# Substitutions in a nanobody against a Brevibacillus chemotaxis protein

The target was a chemotaxis protein from Brevibacillus.

Target sequence: MNPIYFAYAQAVAKIGGAIRETANKYGEISSCKPETIDDIRAMKEGYQQLLKEFKSQKAELNSITAPGIVENEHAQLVNIFSEYIQATQSLINSLDIDNLKADTTMFEGGLEKQRLASAKIVAITKVMAEKLSK

Starting nanobody, numbered sequentially: QVQLVESGGGLVQAGGTLKLSCAASGSISSLNVMAWYRQAPGKQRELVASIDSGGDTNYADSVKGRFTISKDNAENTLYLRMNSLKPEDTAVYYCKALEYRRGVFYDYWGQGTQVTVSS

All structures and effects on binding described here were computed by a predictive model rather than measured.

## Lysine 96 to leucine, leucine 98 to phenylalanine and valine 104 to serine

Changing lysine 96 to leucine, leucine 98 to phenylalanine and valine 104 to serine, all in the binder's CDR3 loop, improved predicted binding. Leu98 had only grazed the target, whereas the larger Phe98 packed against target Ile40, Ile97, Leu100, Lys101 and Ala102. Leu96 still touched target Leu100 but gave up the lysine's hydrogen bond to that backbone. Ser104 stayed against target Phe107 and Glu108 and added a hydrogen bond to the glutamate.

Better filling of a mostly hydrophobic patch may have outweighed the lost hydrogen bonds, which included some from CDR2, but no substitution could be credited alone. This variant became the template, the design on which further substitutions were made.

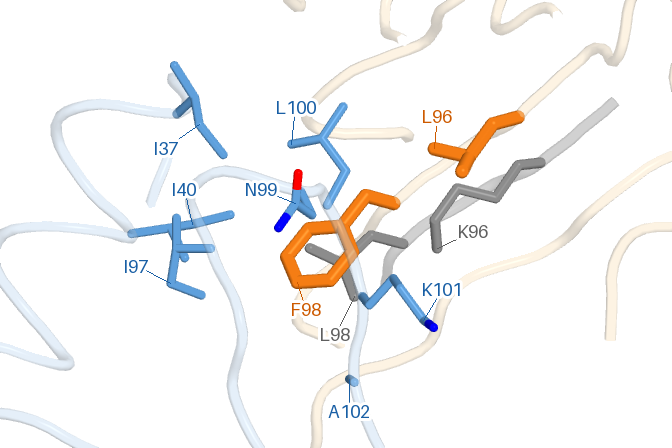
Leucine 98 to phenylalanine and lysine 96 to leucine near target Ile40, Ile97, Leu100 and Lys101, with old side chains gray, new ones orange and target residues blue. Throughout, dashed lines are the polar contacts of just the one model drawn; only those that persist from model to model count as bonds in the text.

## Phenylalanine 105 to glutamate

Phenylalanine 105 to glutamate, in CDR3, was strongly disfavored by the calculation. In the template, the ring lay against target Ile40, Met43, Leu95 and Phe107. With glutamate, the nanobody could not be placed reliably, so there were no new contacts to interpret. A carboxylate is costly to remove from water, and these nonpolar side chains probably offered nothing in return.

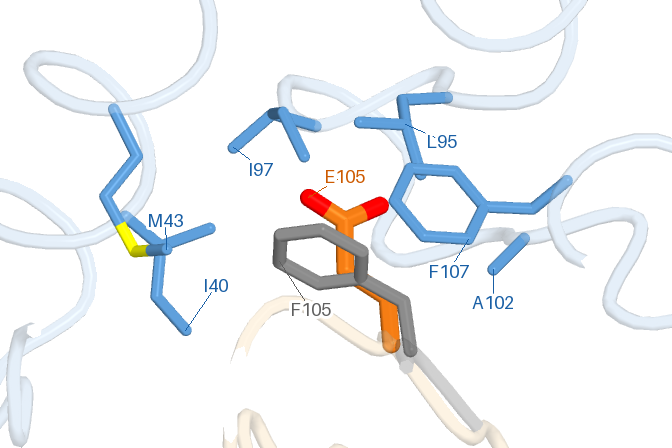
Phenylalanine 105 to glutamate, overlaid on the template's pose, among target Ile40, Met43, Leu95 and Phe107.

## Serine 53 to lysine and glycine 54 to arginine

In CDR2, serine 53 to lysine with glycine 54 to arginine was predicted to be beneficial. Ser53 had hydrogen-bonded to the backbone of target Glu35; Lys53 packed against that residue and formed a hydrogen bond between the two backbones. Gly54 had lacked a consistent contact, while Arg54 reached target Thr36. Longer, positively charged side chains plausibly suited this acidic loop, although their separate contributions were unresolved. Both were carried into the template.

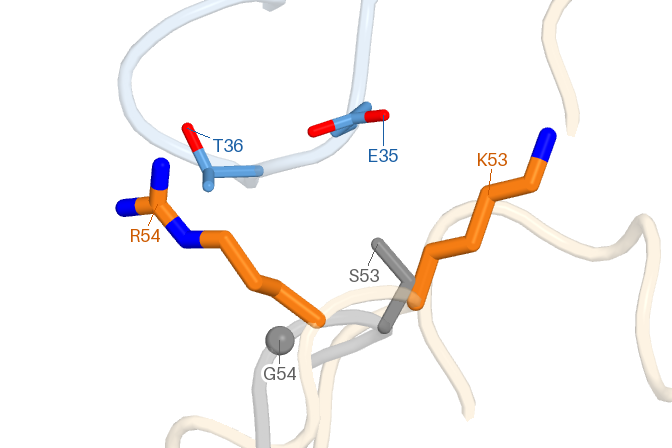
Serine 53 to lysine and glycine 54 to arginine beside target Glu35 and Thr36.

## Glycine 103 to aspartate

Predicted binding was essentially unchanged by glycine 103 to aspartate. This CDR3 glycine only brushed target Phe107 and Leu111, and the aspartate made similarly faint contact with them and with target Ser30. The position seemed peripheral enough to accept a charge without profiting from it. The template kept glycine.

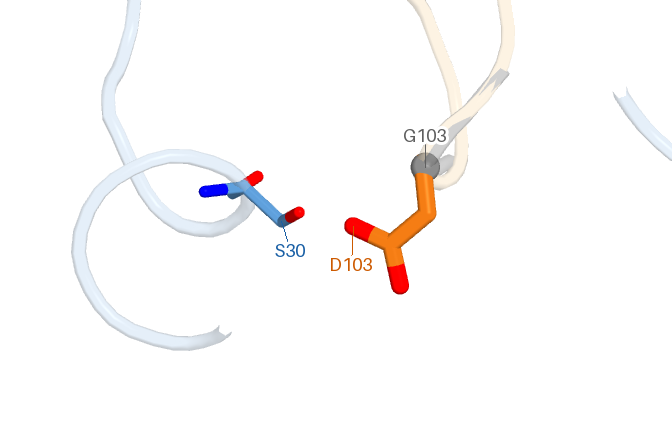
Glycine 103 to aspartate near target Ser30.

## Aspartate 107 to valine

Aspartate 107 to valine, also in CDR3, was predicted to be neutral. Asp107 had touched target Lys101 and hydrogen-bonded to the backbone of target Ala102. Valine packed against both residues, while binder Phe98 lost contact with them and with target Ile97. The gains and losses may have roughly cancelled, and aspartate was retained.

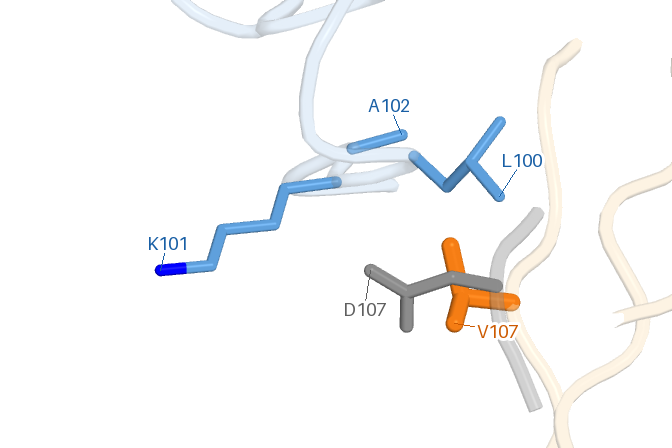
Aspartate 107 to valine beside target Leu100, Lys101 and Ala102.

## Arginine 54 to glutamine and aspartate 107 to glycine

Combining arginine 54 to glutamine with aspartate 107 to glycine greatly reduced predicted binding. Arg54 had contacted target Thr36, and Asp107 target Lys101 and Ala102, but the variant gave no dependable binding geometry. Since valine had been tolerated at 107, losing the aspartate was an unlikely explanation in itself. Glycine's flexibility, the loss of positive charge at 54, or both could have been responsible.

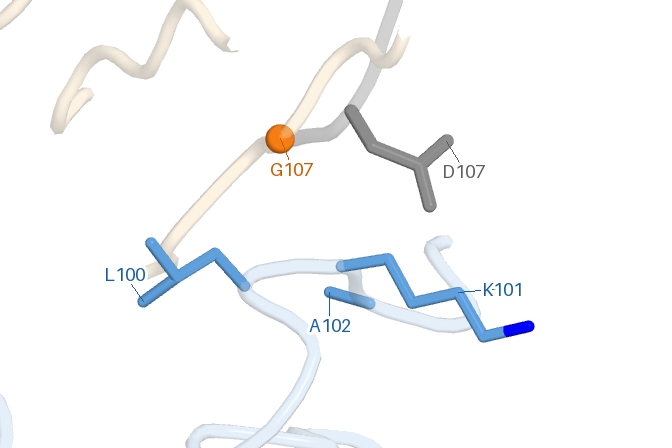
Aspartate 107 to glycine near target Leu100, Lys101 and Ala102.

## Valine 33 to alanine

Valine 33 to alanine, in CDR1, was favored by the calculation. Alanine touched the same target residues as valine, Ile37 and Leu100. Elsewhere, binder Lys53 lost its backbone hydrogen bond and Phe98 lost some packing, so these contact changes did not explain the gain. A smaller side chain may simply have fitted more comfortably. Ala33 joined the template.

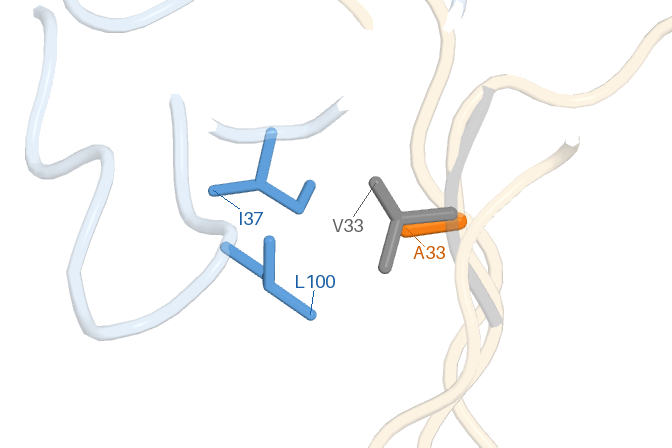
Valine 33 to alanine with target Ile37 and Leu100.

## Alanine 33 to methionine, arginine 54 to tyrosine and phenylalanine 98 to proline

A variant with alanine 33 to methionine, arginine 54 to tyrosine and phenylalanine 98 to proline was predicted to be highly deleterious. Met33 reached target Pro34, Glu35 and Ile40 but left Ile37, and the nanobody shifted on the target. Tyr54 lacked the salt bridge to target Glu35 that Arg54 made in the current template. Pro98 touched only target Leu100, where phenylalanine had also covered Ile40 and Lys101.

New polar contacts from binder Asp52 and Lys53 did not compensate. Crowding at 33, lost charge at 54 and a backbone constrained by proline were all plausible causes.

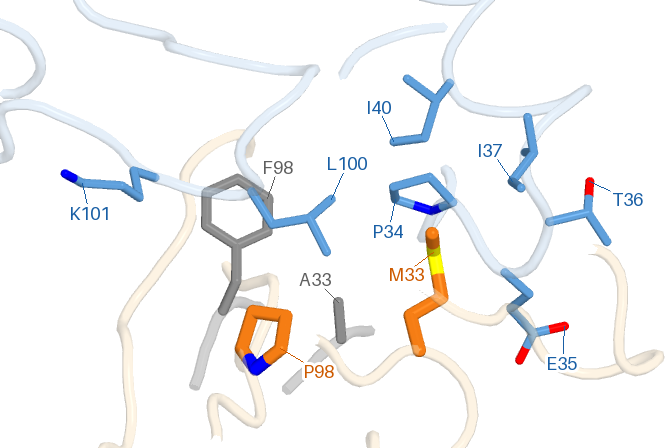
Alanine 33 to methionine and phenylalanine 98 to proline near target Pro34, Ile37, Ile40 and Leu100.

## Glycine 103 to serine and phenylalanine 105 to leucine

Glycine 103 to serine with phenylalanine 105 to leucine sharply reduced predicted binding. Ser103 gained a hydrogen bond to the backbone of target Ser30. Leu105 kept target Ile40 and Leu95 and added Ala102, but lost Met43, Phe107 and the backbone hydrogen bond to Thr104. Given the earlier tolerance at 103, leucine was the likelier cause, suggesting that hydrophobicity without the broad aromatic ring was insufficient.

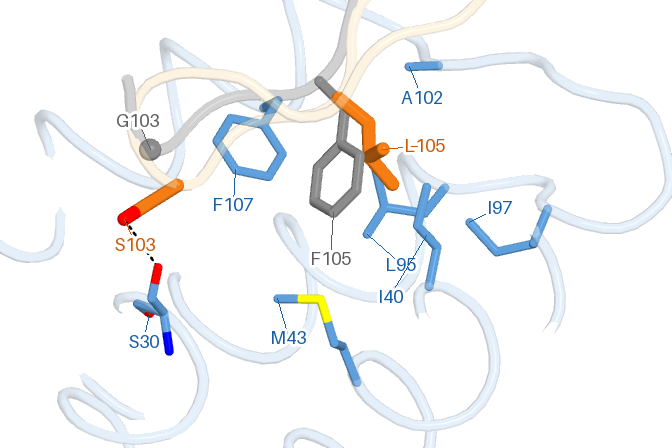
Phenylalanine 105 to leucine and glycine 103 to serine with target Ser30, Ile40, Met43, Leu95 and Phe107.

## Arginine 54 to tyrosine, leucine 96 to methionine and phenylalanine 98 to methionine

Together, arginine 54 to tyrosine, leucine 96 to methionine and phenylalanine 98 to methionine were strongly disfavored by the calculation. Tyr54 replaced the salt bridge to target Glu35 with a hydrogen bond and packing. Met96 touched target Leu100 as leucine had, but Met98 no longer reached target Ile40. Both variants containing Tyr54 thus lost the same salt bridge and the same Ile40 contact, and either loss may have mattered.

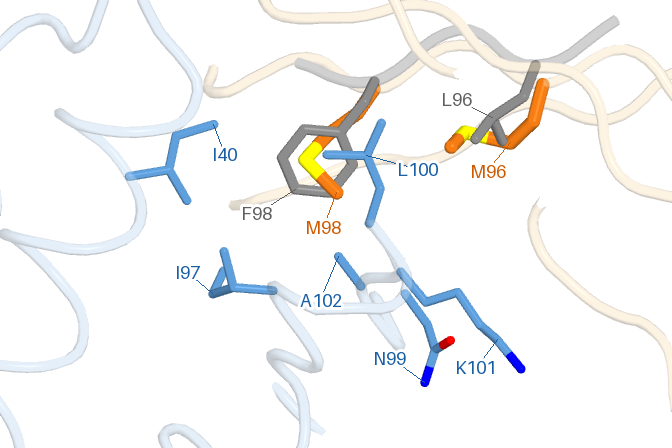
Phenylalanine 98 to methionine and leucine 96 to methionine near target Ile40, Leu100 and Lys101.

## Asparagine 32 to tryptophan and tyrosine 100 to histidine

With asparagine 32 to tryptophan in CDR1 and tyrosine 100 to histidine in CDR3, predicted binding was much reduced. Trp32 packed against target Pro34, Ile40 and Met43 but forfeited the asparagine's hydrogen bond to the Pro34 backbone. His100 still touched target Ser30, without the tyrosine's hydrogen bond there or its contacts with Pro34 and Met43.

Binder Phe105 also lost target Ile40 and Met43. The bulky tryptophan may therefore have taken surface that its neighbors had already covered well.

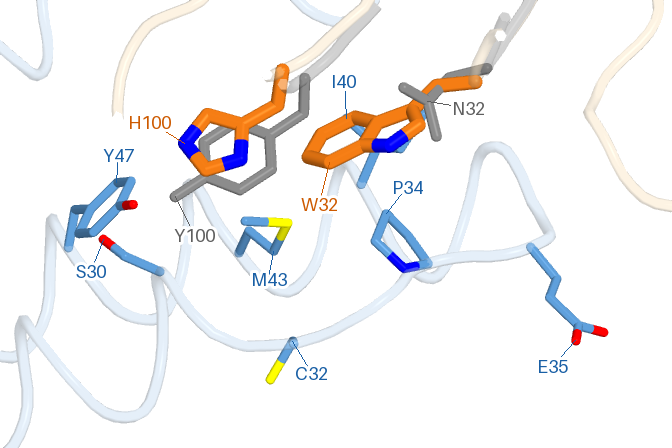
Asparagine 32 to tryptophan and tyrosine 100 to histidine among target Ser30, Pro34, Ile40 and Met43.

## Lysine 53 to arginine

Lysine 53 to arginine left predicted binding about the same. Both side chains rested against target Glu35, and both are long and positively charged, so the exchange apparently preserved what this position supplied. Lysine stayed in the template.

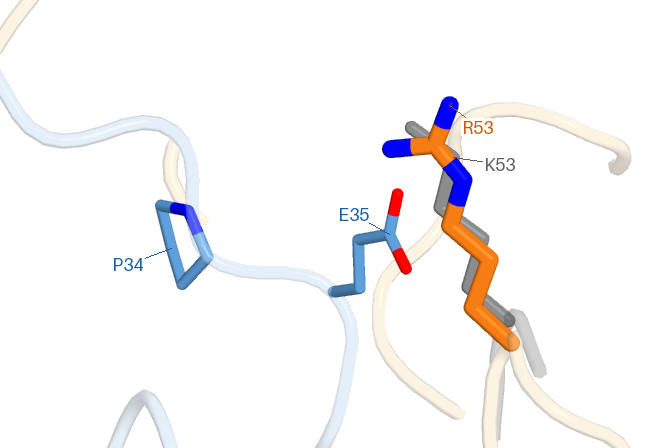
Lysine 53 to arginine beside target Pro34 and Glu35.

## Tyrosine 106 to phenylalanine

The CDR3 substitution tyrosine 106 to phenylalanine was predicted to be neutral. Removing the hydroxyl eliminated a hydrogen bond to target Glu108, while the ring remained against target Thr104. That bond seemed to contribute little, perhaps because water could satisfy the glutamate equally well. The substitution was not carried forward.

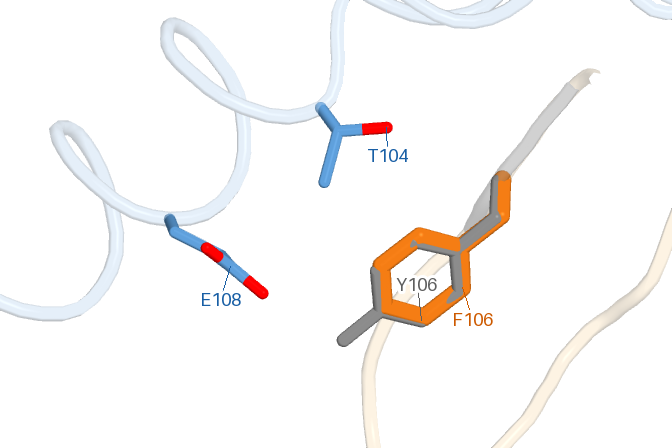
Tyrosine 106 to phenylalanine with target Thr104 and Glu108.

## Phenylalanine 98 to valine, serine 104 to leucine and aspartate 107 to leucine

Phenylalanine 98 to valine, serine 104 to leucine and aspartate 107 to leucine were jointly predicted to be severely deleterious. No trustworthy arrangement of the complex emerged, leaving only the template's contacts as a guide. Valine was probably too short to span target Ile40, Leu100 and Lys101 as Phe98 had. The leucine side chains could not reproduce the hydrogen bonds from Ser104 to target Glu108 or from Asp107 to target Ala102.

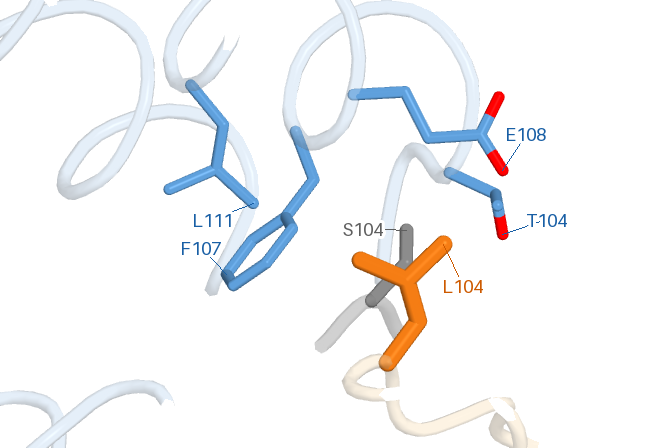
Serine 104 to leucine near target Thr104, Phe107, Glu108 and Leu111.

## Tyrosine 106 to leucine and aspartate 107 to tryptophan

Pairing tyrosine 106 to leucine with aspartate 107 to tryptophan was heavily disfavored by the calculation. The nanobody's placement became too uncertain to assign contacts. The template's hydrogen bonds from these positions, to target Glu108 and Ala102, had each been dispensable alone. Likelier explanations were the missing ring against target Thr104, the bulk of tryptophan, or the combined disturbance next to binder Phe105.

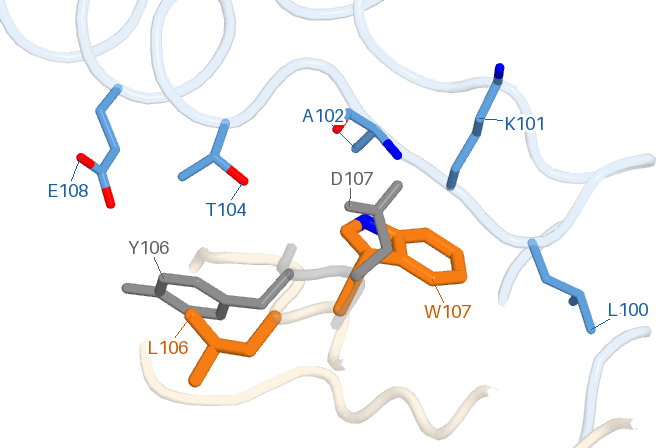
Aspartate 107 to tryptophan and tyrosine 106 to leucine near target Lys101, Ala102, Thr104 and Glu108.

## Asparagine 32 to serine, alanine 33 to methionine and tyrosine 106 to arginine

Introducing asparagine 32 to serine, alanine 33 to methionine and tyrosine 106 to arginine greatly reduced predicted binding. Ser32 lost the hydrogen bond to target Pro34 and only skimmed target Ile40. Met33 contacted the same residues as alanine, at a position where smaller had earlier been favored. Arg106 stayed against target Thr104 and formed a salt bridge with target Glu108. That new ion pair did not rescue the variant, whose weakness may have lain in CDR1.

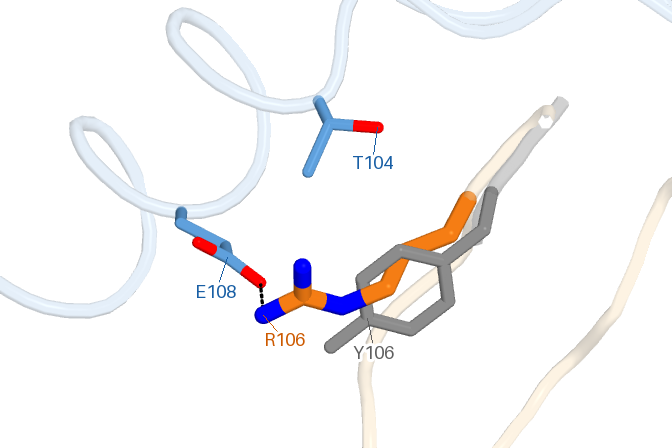
Tyrosine 106 to arginine beside target Thr104 and Glu108.

## Phenylalanine 105 to histidine

Phenylalanine 105 to histidine was predicted to be strongly deleterious. Histidine retained only target Leu95, losing Ile40, Met43, Phe107 and the backbone hydrogen bond to Thr104. The flanking binder residues, Ser104 and Tyr106, also lost their hydrogen bonds to target Glu108. A smaller, more polar ring apparently could not anchor this stretch of CDR3 in the hydrophobic patch.

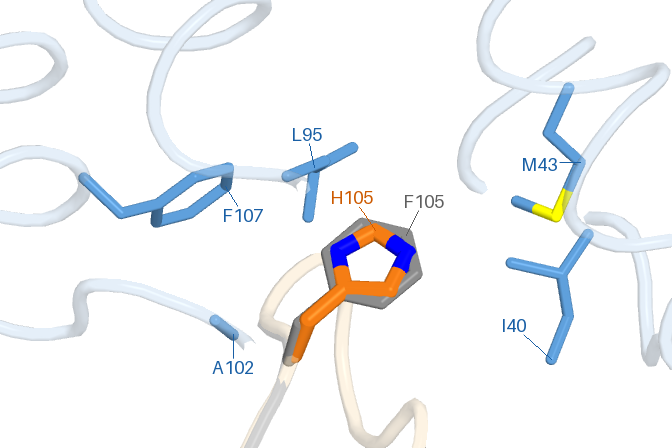
Phenylalanine 105 to histidine among target Ile40, Met43, Leu95, Ala102 and Phe107.

## The resulting design

The best design carried valine 33 to alanine, serine 53 to lysine, glycine 54 to arginine, lysine 96 to leucine, leucine 98 to phenylalanine and valine 104 to serine. Its predicted binding was greatly improved over the starting nanobody, and its interface was modelled with confidence.

Final sequence: QVQLVESGGGLVQAGGTLKLSCAASGSISSLNAMAWYRQAPGKQRELVASIDKRGDTNYADSVKGRFTISKDNAENTLYLRMNSLKPEDTAVYYCLAFEYRRGSFYDYWGQGTQVTVSS

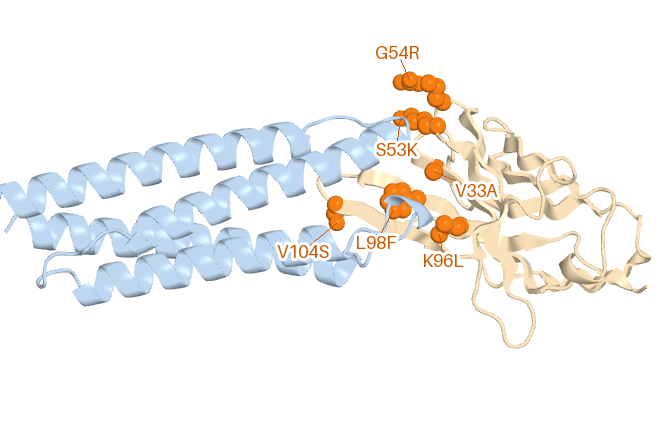
The whole final complex, with the target pale blue, the binder pale orange and side chains that differ from the start as orange spheres.

## What this target wants from a binder

The predictions favored aromatic coverage of the target's hydrophobic surface. The clearest case was binder Phe105, against target Ile40, Met43, Leu95 and Phe107. Binder Phe98, spanning target Ile40, Leu100 and Lys101, also appeared important, although it was only ever changed in combination. Nearby, the calculation preferred a small alanine at binder position 33 and accommodated leucine at 96.

Around this core, the favored designs placed positive side chains at binder positions 53 and 54, beside target Glu35 and Thr36, and a small hydrogen-bonding serine at 104, facing target Glu108. They kept binder Asn32 and Tyr100 bonded to the target backbone. Aspartate at binder position 103, arginine at 53, phenylalanine at 106 and valine at 107 were each tolerated without predicted gain.

The predictions argued most directly against charged or polar residues at binder position 105. Less certainly, because the substitutions came in groups, they also argued against leucine there, bulk at 32 or 33, removal of the charge at 54, loss of the ring at 98 or 106, and glycine, leucine or tryptophan at 107.